# An antibody Fv against a putative pterin-4-alpha-carbinolamine dehydratase

Target, a putative pterin-4-alpha-carbinolamine dehydratase from Bacillales: MERLSDEQIEIELENLANWKLVDEKWIRRRYKFKDYLNGVEFVRKVAEYAEGKNHHPNIAIDYKVVTLKISSWEMRGLTDLDFEMAQHFDELYEEQEQ

Starting Fv: VH: QVQLQESGPGLVKPSETLSLTCTVSGGSTSSRKSYLGWIRQPPGKGLEWIGSIVAGRLTYYNPSLKSRVTISVDTSKNQFSLKMNSMTAADTAVYYCARGELPGGGGRGSYSRYSFEYWGQGTLVTVSS VL: QSALTQPPSVSGAPGQRVAISCTGSSANSRYYSYVHWYQQLPRTAPKLLIYGSRRRPSGVPDRFSGSQSGTSASLVITGLQPEDEADYFCQSFLLNQRALVFGTGTKVTVL

Here is the predicted structure of the unmutated complex.
């Protein structure tokens, strides 16, 4: 797995409207929910997907807001896998009840 | 409506360079959502990805071909090209250009990541002395 | 050598169900992106049949369906028709190699 260049990250972020580069080596998105338990169900689906990829985001649940933050720790930066997973997290959010 | 058309020689001598051009109509080669690729298929055999250009800016190549392949875009003509050096008989194939969209934010279209929705008709390239 | 493995051929009578497997290596299991499927009729360019493992482009009949589990994906054709006789290729992307990979191809024969 190869660490992405700044140009590659720029292109990937242009296609991820709600994700931001934070702490130079992480991407993060916050997800809002109408019901607390729908946020917990979202986290369950995120966790199952992440376990299958053997690559895991930081997950925070602040009541009706779920924050996902992901990086490739071993590469000290971002990889194609981080962006693939971020896109999938967005799909999980859009497909379920919020 | 997006259409793609390959153009170039049908016959190449061994050790020479293949040069193919794909003309795109109904869509931009420089769009940030543009995913353009070259794929080949030896007669009676399967599909082999040669390389792609992403958002008109970043090129990716099949590792087995990378040393002799160059893909480029001419945005003024809305074309993209393939150059492949040191051709041998093993490179005889139908060559296709193809286009897909990069996945977008918000989930729509992310499932189309790295797919090719539009294909040219293909052009047979024979490598023979 | 990162090809996705497919059976060389499958066959069925009209109206029947056929399934085509597409299997990646277990060593790369977590690095495969979504699986796409292409139909290639004789002497024509491939046509996108399924994208994102299970989604159909506009104009593709609902008798074509796809699924993915682990390193394996499947294309299912129900209500098999004579015009479905073609070659079928799966395709994915290996994230760790930045390489697009096609399956070995499956010829579907309608009996």
């Amino acid at each position: 797995m190869e660490r992405l260049s700044d140009e590659q990250i720029e292109i990937e972020l242009e296609n991820l409207a709600n994700w931001k580069l934070v702490d130079e080596k992480w991407i993060r998105r916050r997800y809002k929910f109408k019901d607390y338990l729908n946020g917990v169900e979202f986290v369950r689906k995120v966790a199952e997907y992440a376990e299958g990829k053997n690559h895991h985001p930081n997950i925070a649940i602040d009541y009706k807001v779920v924050t996902l933050k992901i990086s490739s720790w071993e590469m000290r930066g971002l990889t194609d896998l981080d962006f693939e997973m971020a896109q999938h997290f967005d799909e999980l959010y859009e497909e379920q009840e919020q | 409506q997006v259409q793609l058309q390959e153009s170039g020689p049908g016959l190449v001598k061994p050790s020479e360079t293949l040069s193919l051009t794909c003309t795109v109509s109904g869509g931009s080669t420089s769009s940030r959502k543009s995913y353009l690729g070259w794929i080949r298929q030896p007669p009676g055999k399967g599909l082999e990805w040669i390389g792609s250009i992403v958002a008109g800016r970043l090129t990716y190549y099949n590792p087995s071909l990378k040393s002799r392949v160059t893909i480029s875009v001419d945005t003024s003509k809305n074309q993209f090209s393939l150059k492949m050096n040191s051709m041998t008989a093993a490179d005889t194939a139908v060559y296709y250009c193809a286009r897909g969209e990069l996945p977008g934010g918000g989930g729509r279209g992310s499932y189309s990541r790295y797919s090719f929705e539009y294909w040219g008709q293909g052009t047979l390239v024979t490598v023979s002395s | 050598q990162s090809a996705l493995t497919q059976p060389p051929s499958v066959s069925g009578a009209p109206g029947q169900r056929v399934a085509i497997s597409c299997t990646g290596s277990s060593a790369n299991s977590r690095y495969y992106s979504y699986v796409h499927w292409y139909q290639q009729l004789p002497r024509t360019a491939p046509k996108l049949l399924i994208y994102g493992s299970r989604r159909r482009p506009s104009g593709v009949p609902d008798r074509f369906s796809g699924s993915q589990s682990g390193t394996s994906a499947s294309l299912v054709i129900t209500g098999l028709q004579p015009e479905d006789e073609a070659d079928y290729f799966c395709q994915s992307f290996l994230l760790n190699q930045r390489a697009l990979v096609f399956g070995t191809g499956t010829k579907v024969t309608v009996l």

The site is largely helical and acidic. At the start, the heavy chain meets the target helix running from E7 to N15, and both chains reach the helix from D80 to E95. The light chain also touches the target's N-terminus, K53 and N54. Numbering is sequential along each chain, not by an antibody scheme.

All structures and outcomes here are predictions from a structural model, plausible but untested by experiment. Each variant is made from the current lead and compared with it.

## CDR-H3 and the light-chain loops

Heavy-chain R113Q + light-chain R30Y is strongly disfavored by the calculation. In the starting lead, R113 of CDR-H3 forms salt bridges with target E12 and E84 and hydrogen-bonds to Q87. R30 of CDR-L1 lies against target K53 and bonds to the N54 backbone. The variant has no reliable docking geometry. Losing two positive charges near an acidic surface may matter, but the swaps cannot be judged separately.

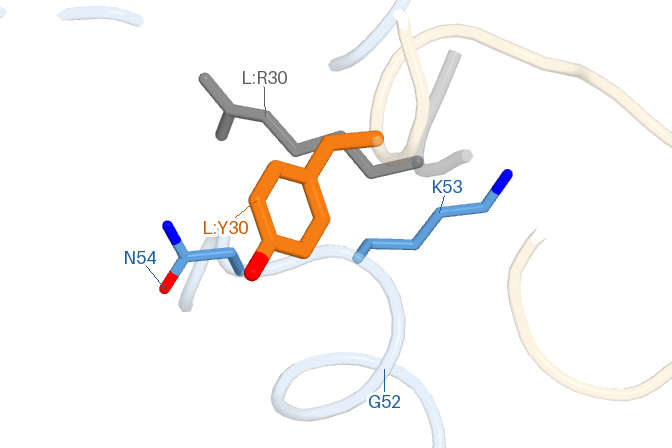
Light-chain R30Y near target G52, K53 and N54, with the old side chain gray, the new one orange and target residues blue. Only one of the repeated predictions is pictured each time, with dashes for its possible hydrogen bonds; the description keeps to bonds found in a majority of the models.

Heavy-chain P103Y is disfavored. The CDR-H3 proline rests against target Q87, whereas the tyrosine meets N15 on the other helix. The larger ring may fit less well, or the loop may miss proline's backbone restraint.

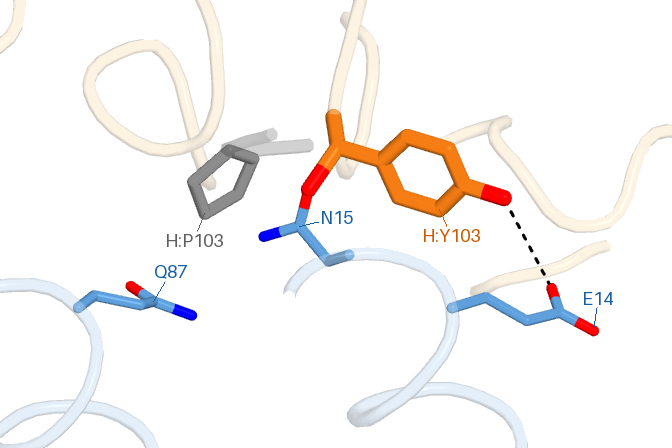
Heavy-chain P103Y with target E14, N15 and Q87.

Light-chain R54K makes little difference to the calculation. The CDR-L2 arginine only grazes target E95, while lysine forms a salt bridge with it. Light-chain R30 gains a backbone hydrogen bond to target K53, but heavy-chain Y111 stops packing against E95. These changes may cancel, and the lead is unchanged.

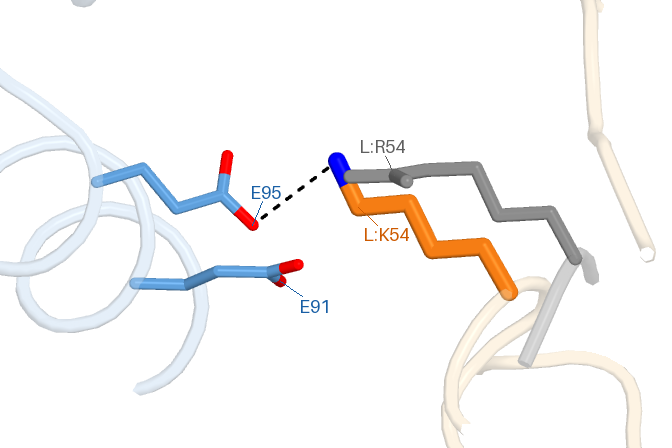
Light-chain R54K with target E91 and E95.

The calculation strongly disfavors heavy-chain G107D + light-chain S33L. G107 in CDR-H3 has no lasting contact, while S33 in CDR-L1 hydrogen-bonds to target E84. Leucine cannot make that bond, and aspartate adds negative charge to a loop facing an acidic site. Either could explain why the variant cannot be placed with confidence.

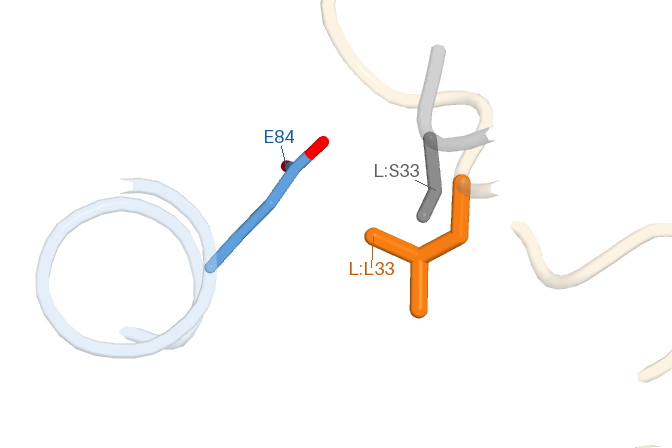
Light-chain S33L beside target E84.

Heavy-chain P103H + Y111R is heavily disfavored. In the lead, P103 touches target Q87, and Y111 lies along E91 and E95, hydrogen-bonding to the latter. No dependable complex emerges for this double CDR-H3 swap. Arginine looks suited to glutamates, but its charge may not make up for losing both the aromatic ring and the proline.

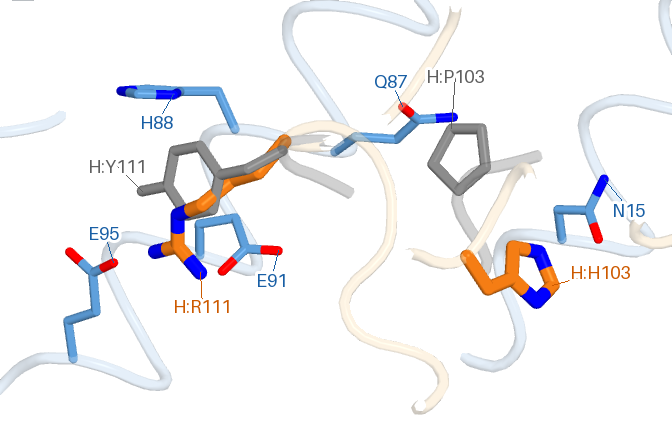
Heavy-chain P103H + Y111R overlaid on the earlier design's pose, with target N15, Q87, H88, E91 and E95.

Heavy-chain R113K + light-chain R98E is disfavored by a wide margin. Lysine keeps the charge that R113 offers target E12 and E84, though with fewer hydrogen-bond donors. R98 in CDR-L3 pairs with target E2 and D80, so glutamate there would face two like charges. Repulsion is a plausible cause, but the swaps are confounded and the docking is uncertain.

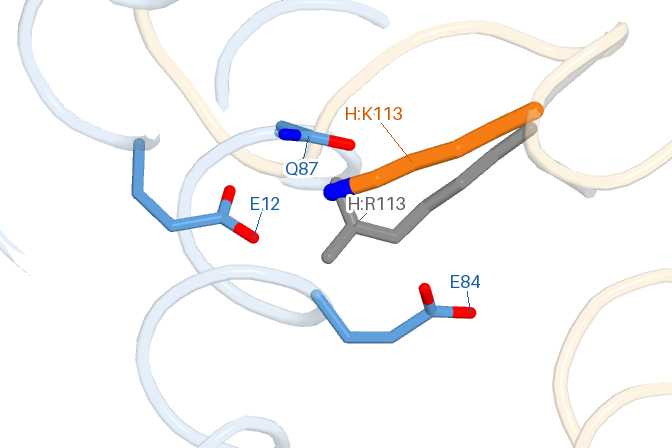
Heavy-chain R113K overlaid on the earlier design's pose, with target E12, E84 and Q87.

## The heavy-chain loops along the E7–N15 helix

Heavy-chain G105A is neither favored nor disfavored. The CDR-H3 glycine makes no consistent contact, and alanine only brushes target N15 and A17, while heavy-chain L102 settles against N15. A methyl group seems tolerated at this edge, but the swap is not kept.

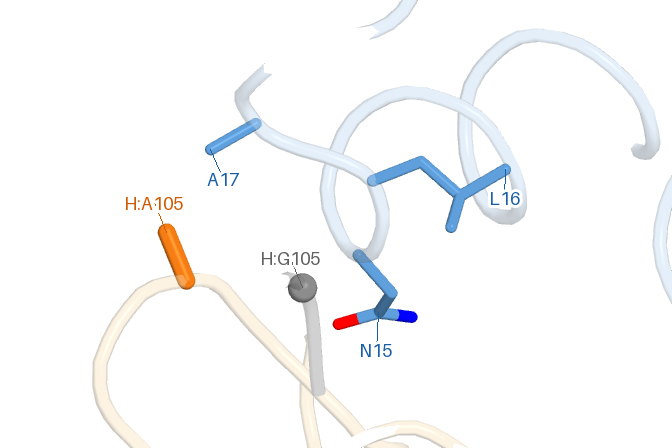
Heavy-chain G105A near target N15, L16 and A17.

Heavy-chain R32T + R57E is strongly disfavored by the calculation. R32 in CDR-H1 sits at the fringe of target E14 and N15, while R57 in CDR-H2 leans on I11 and forms a salt bridge with E14. The variant's position is unresolved. Removing two cations and adding an acid probably suits this glutamate-rich helix poorly.

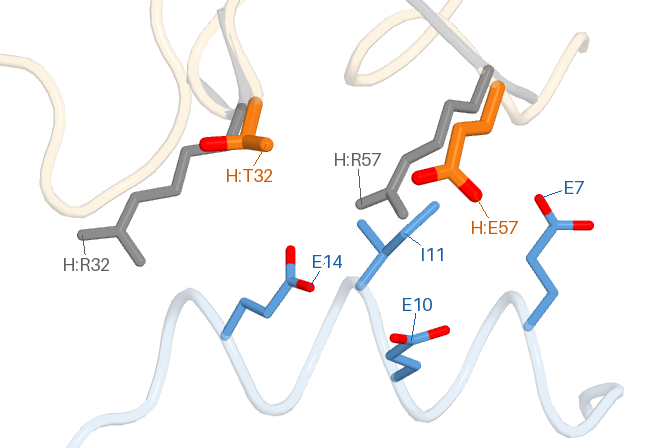
Heavy-chain R32T + R57E overlaid on the earlier design's pose, with target E7, E10, I11 and E14.

The calculation sharply disfavors heavy-chain R57K + L58G. Lysine preserves the charge at 57, but glycine removes the CDR-H2 side chain that covers target E7, Q8 and I11, and it may loosen the loop. The model cannot settle on a docking. Lost nonpolar packing is a reasonable suspect, although lysine is not cleared.

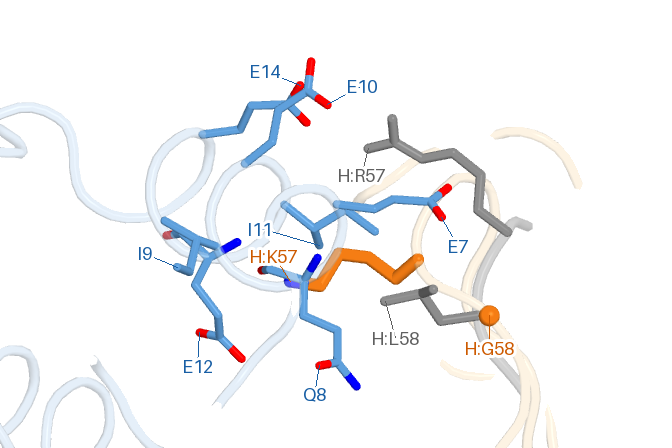
Heavy-chain R57K + L58G overlaid on the earlier design's pose, with the target stretch E7–E12 and E14.

Heavy-chain L58I + light-chain R30A comes out about even and is not adopted. Isoleucine covers target E7, Q8 and I11 as leucine does. Alanine still touches target K53, though the bond to the N54 backbone is gone. Unless the swaps offset each other, heavy-chain 58 accepts another aliphatic residue and light-chain 30 does not require arginine.

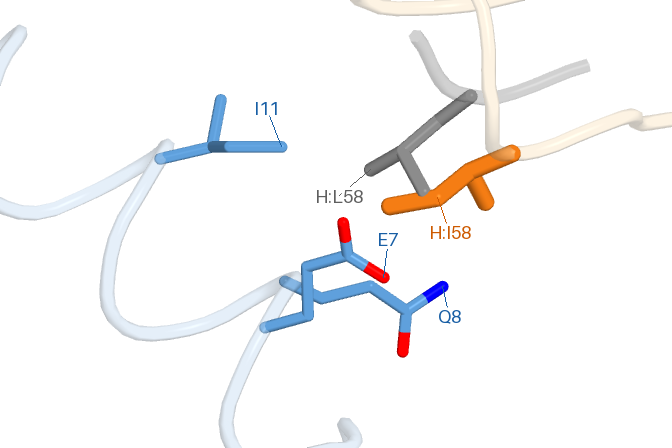
Heavy-chain L58I against target E7, Q8 and I11.

## Contacts along both helices

Heavy-chain S110F + light-chain L95Y is strongly disfavored. S110 of CDR-H3 sits against target Q87 and E91, and L95 of CDR-L3 nestles among target D80, L81 and E84. Both swaps bring aromatic rings into close contacts. Crowding is possible at either, but no trustworthy complex is available to show it.

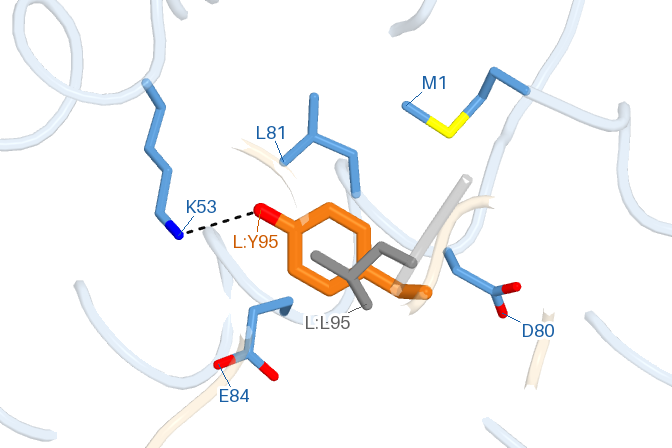
Light-chain L95Y with target M1, K53, D80, L81 and E84.

Heavy-chain R57N is disfavored by the calculation. Asparagine is neutral and short, so it cannot reproduce arginine's salt bridge to target E14 and probably offers less to I11. The docking becomes uncertain. This single swap shows that position 57 matters to the prediction, presumably through charge, reach or both.

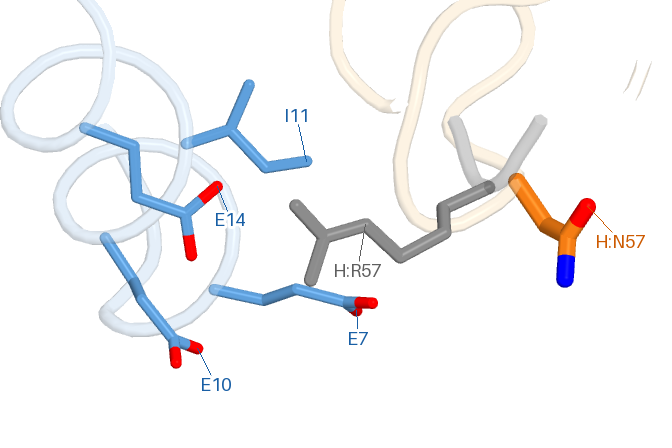
Heavy-chain R57N overlaid on the earlier design's pose, with target E7, E10, I11 and E14.

Light-chain F93R is favored by the calculation and becomes the current lead. The CDR-L3 phenylalanine has no stable contact, whereas arginine forms a salt bridge with target D80. Heavy-chain R32 now pairs with target E10, heavy-chain Y114 hydrogen-bonds to E12, and light-chain Y34 to E91. Meanwhile heavy-chain R57, P103 and Y111 lose their packing against target I11, Q87 and E95, respectively. The gain belongs to this one swap, and probably reflects both the new ion pair and the wider adjustment.

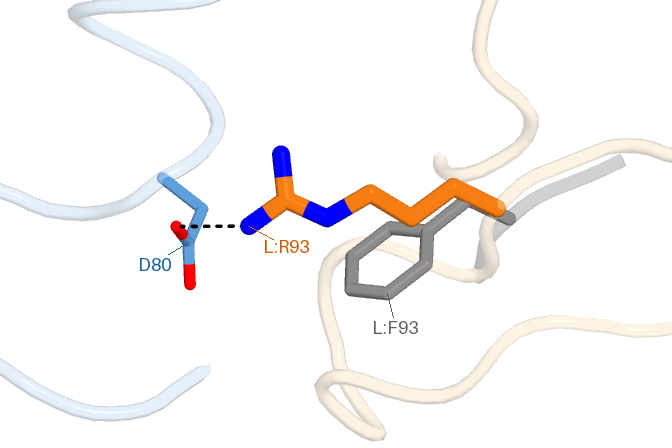
Light-chain F93R beside target D80.

The calculation favors heavy-chain R113G + light-chain R54K, and both swaps enter the lead. Glycine gives up the salt bridge to target E12 and the contacts with Q87. Lysine pairs with both target E91 and E95, where arginine in the preceding lead reaches only E95. That extra bridge may help, but R54K alone was neutral in the starting design, so neither swap can take the credit. R113 is evidently dispensable in this background, a warning against blaming it alone for the earlier paired losses.

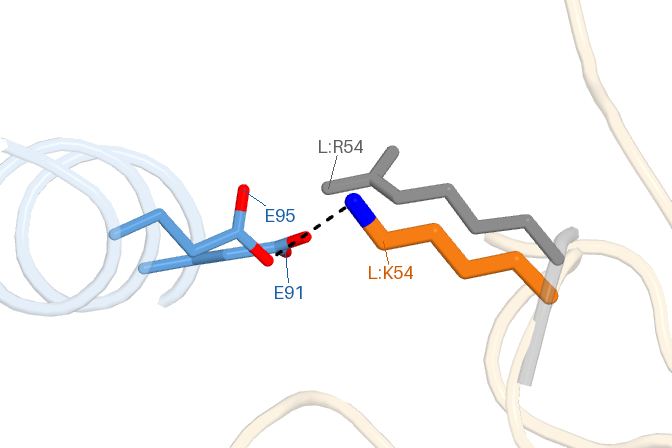
Light-chain R54K with target E91 and E95.

## The rim and the ends of the D80–E95 helix

Heavy-chain G105R + light-chain N96L leaves the calculation essentially unmoved, and the lead stands. Glycine skims target N15 and A17, and arginine merely skims A17 and N18. In CDR-L3, leucine touches target M1 just as asparagine does. The added cation forms no salt bridge, which suggests that charge needs a partner within reach to help.

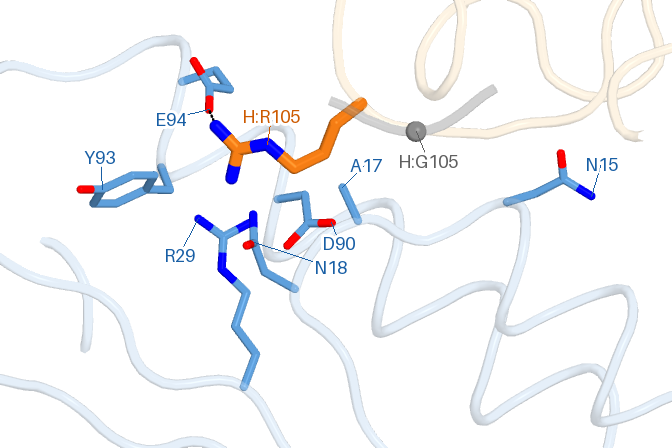
Heavy-chain G105R with nearby target residues including N15, A17 and N18.

Heavy-chain G105I + light-chain R98N is disfavored. Isoleucine gains packing against target A17 and a bond between its backbone and that of N15. However, R98 in the lead hydrogen-bonds to target Q8 and pairs with D80, while asparagine hardly reaches E2 and D80. Light-chain Y34 also loses its packing against target E91. Since other residues at heavy-chain 105 appear tolerated, losing R98 is the likelier cause, though it is not isolated.

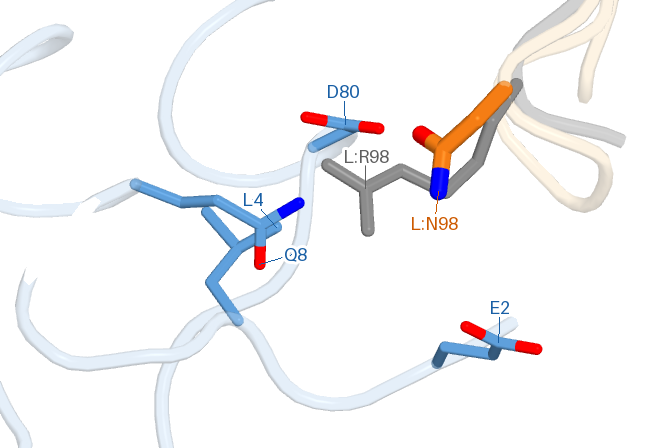
Light-chain R98N with target E2, L4, Q8 and D80.

Heavy-chain L58S + light-chain Y34V is strongly disfavored by the calculation. L58 covers target E7, Q8 and I11, and Y34 in CDR-L1 hydrogen-bonds to target H88 and E91 while lying against E91. Small, polar serine offers little packing, and valine has neither ring nor hydroxyl. The model finds no convincing arrangement, perhaps because contacts with both helices weaken together.

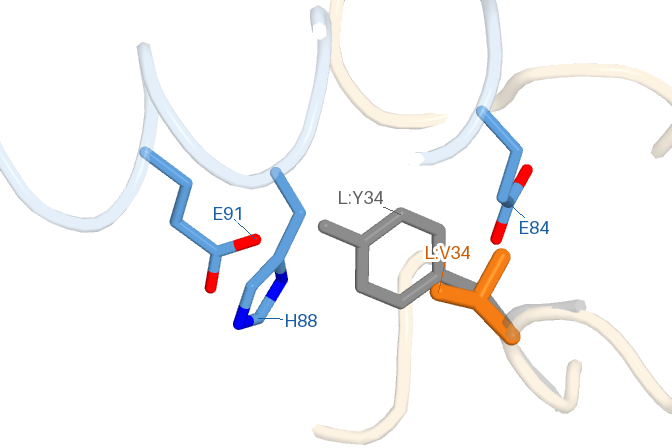
Light-chain Y34V overlaid on the earlier design's pose, with target E84, H88 and E91.

Heavy-chain S110K + G113R is favored, and the lead takes both swaps. Serine by now only grazes target Q87, whereas lysine bonds to it through its backbone and forms salt bridges with D90 and E94. The restored R113 pairs with target E12, rests against N15 and hydrogen-bonds to Q87, where glycine offered nothing lasting. Heavy-chain Y111 gains packing with target Q87 and light-chain R98 with E2, while heavy-chain R57 loses a bridge to E10. Both new cations find acidic partners, so either or both may account for the gain.

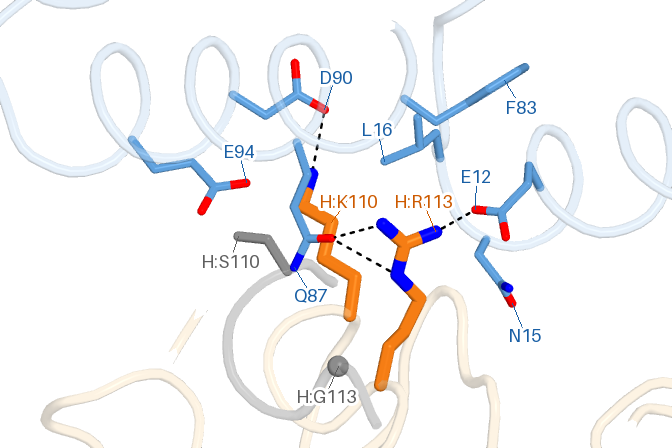
Heavy-chain S110K + G113R with target residues including E12, N15, Q87, D90 and E94.

## The resulting complex

This last lead is the best design overall. It carries heavy-chain S110K and light-chain R54K + F93R, with heavy-chain 113 back at its original arginine. The calculation strongly favors it over the start and models its interface with confidence.

Final Fv: VH: QVQLQESGPGLVKPSETLSLTCTVSGGSTSSRKSYLGWIRQPPGKGLEWIGSIVAGRLTYYNPSLKSRVTISVDTSKNQFSLKMNSMTAADTAVYYCARGELPGGGGRGKYSRYSFEYWGQGTLVTVSS VL: QSALTQPPSVSGAPGQRVAISCTGSSANSRYYSYVHWYQQLPRTAPKLLIYGSKRRPSGVPDRFSGSQSGTSASLVITGLQPEDEADYFCQSRLLNQRALVFGTGTKVTVL

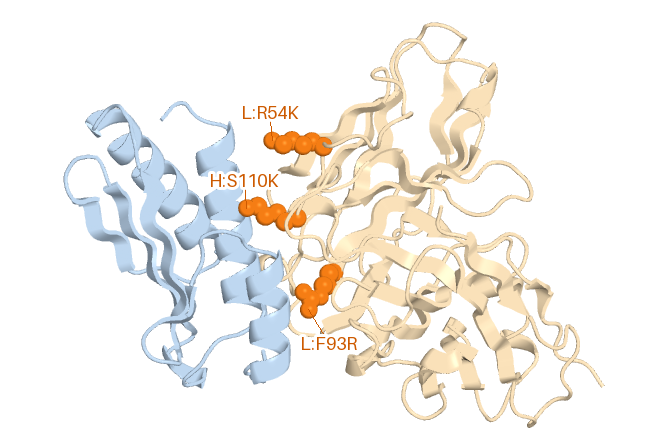
The whole final complex, with the target pale blue, the binder pale orange and side chains that differ from the start as orange spheres.

## What this target wants from a binder

The predictions favor long, positive side chains placed where they reach specific acids. Light-chain R93 and R98 meet target D80, with R98 also holding E2, and light-chain K54 and R55 serve the E91–E95 end of that helix. Heavy-chain K110 reaches target D90 and E94. On the other helix, heavy-chain R32 pairs with target E10 and E14, R57 with E7, and R113 with E12. Single swaps support R93 and R57 most directly, while R113 can be spared in at least one background.

Around these charges, the favored designs keep aliphatic residues at heavy-chain 58, over target I11, and at light-chain 95, over target L81. Tyrosines at heavy-chain 111 and light-chain 34 combine packing with hydrogen bonds around target E91, and light-chain S33 supplies a small donor for target E84. The evidence for these comes from modelled contacts and paired swaps.

The predictions argue against adding acids, shortening and neutralizing heavy-chain 57 or light-chain 98, shrinking heavy-chain 58, and replacing heavy-chain P103 with a bulky ring. Aromatics at heavy-chain 110 and light-chain 95 are disfavored at least in combination. Changes at the rim, such as heavy-chain 105 and light-chain 96, bring no predicted benefit, even when they add positive charge.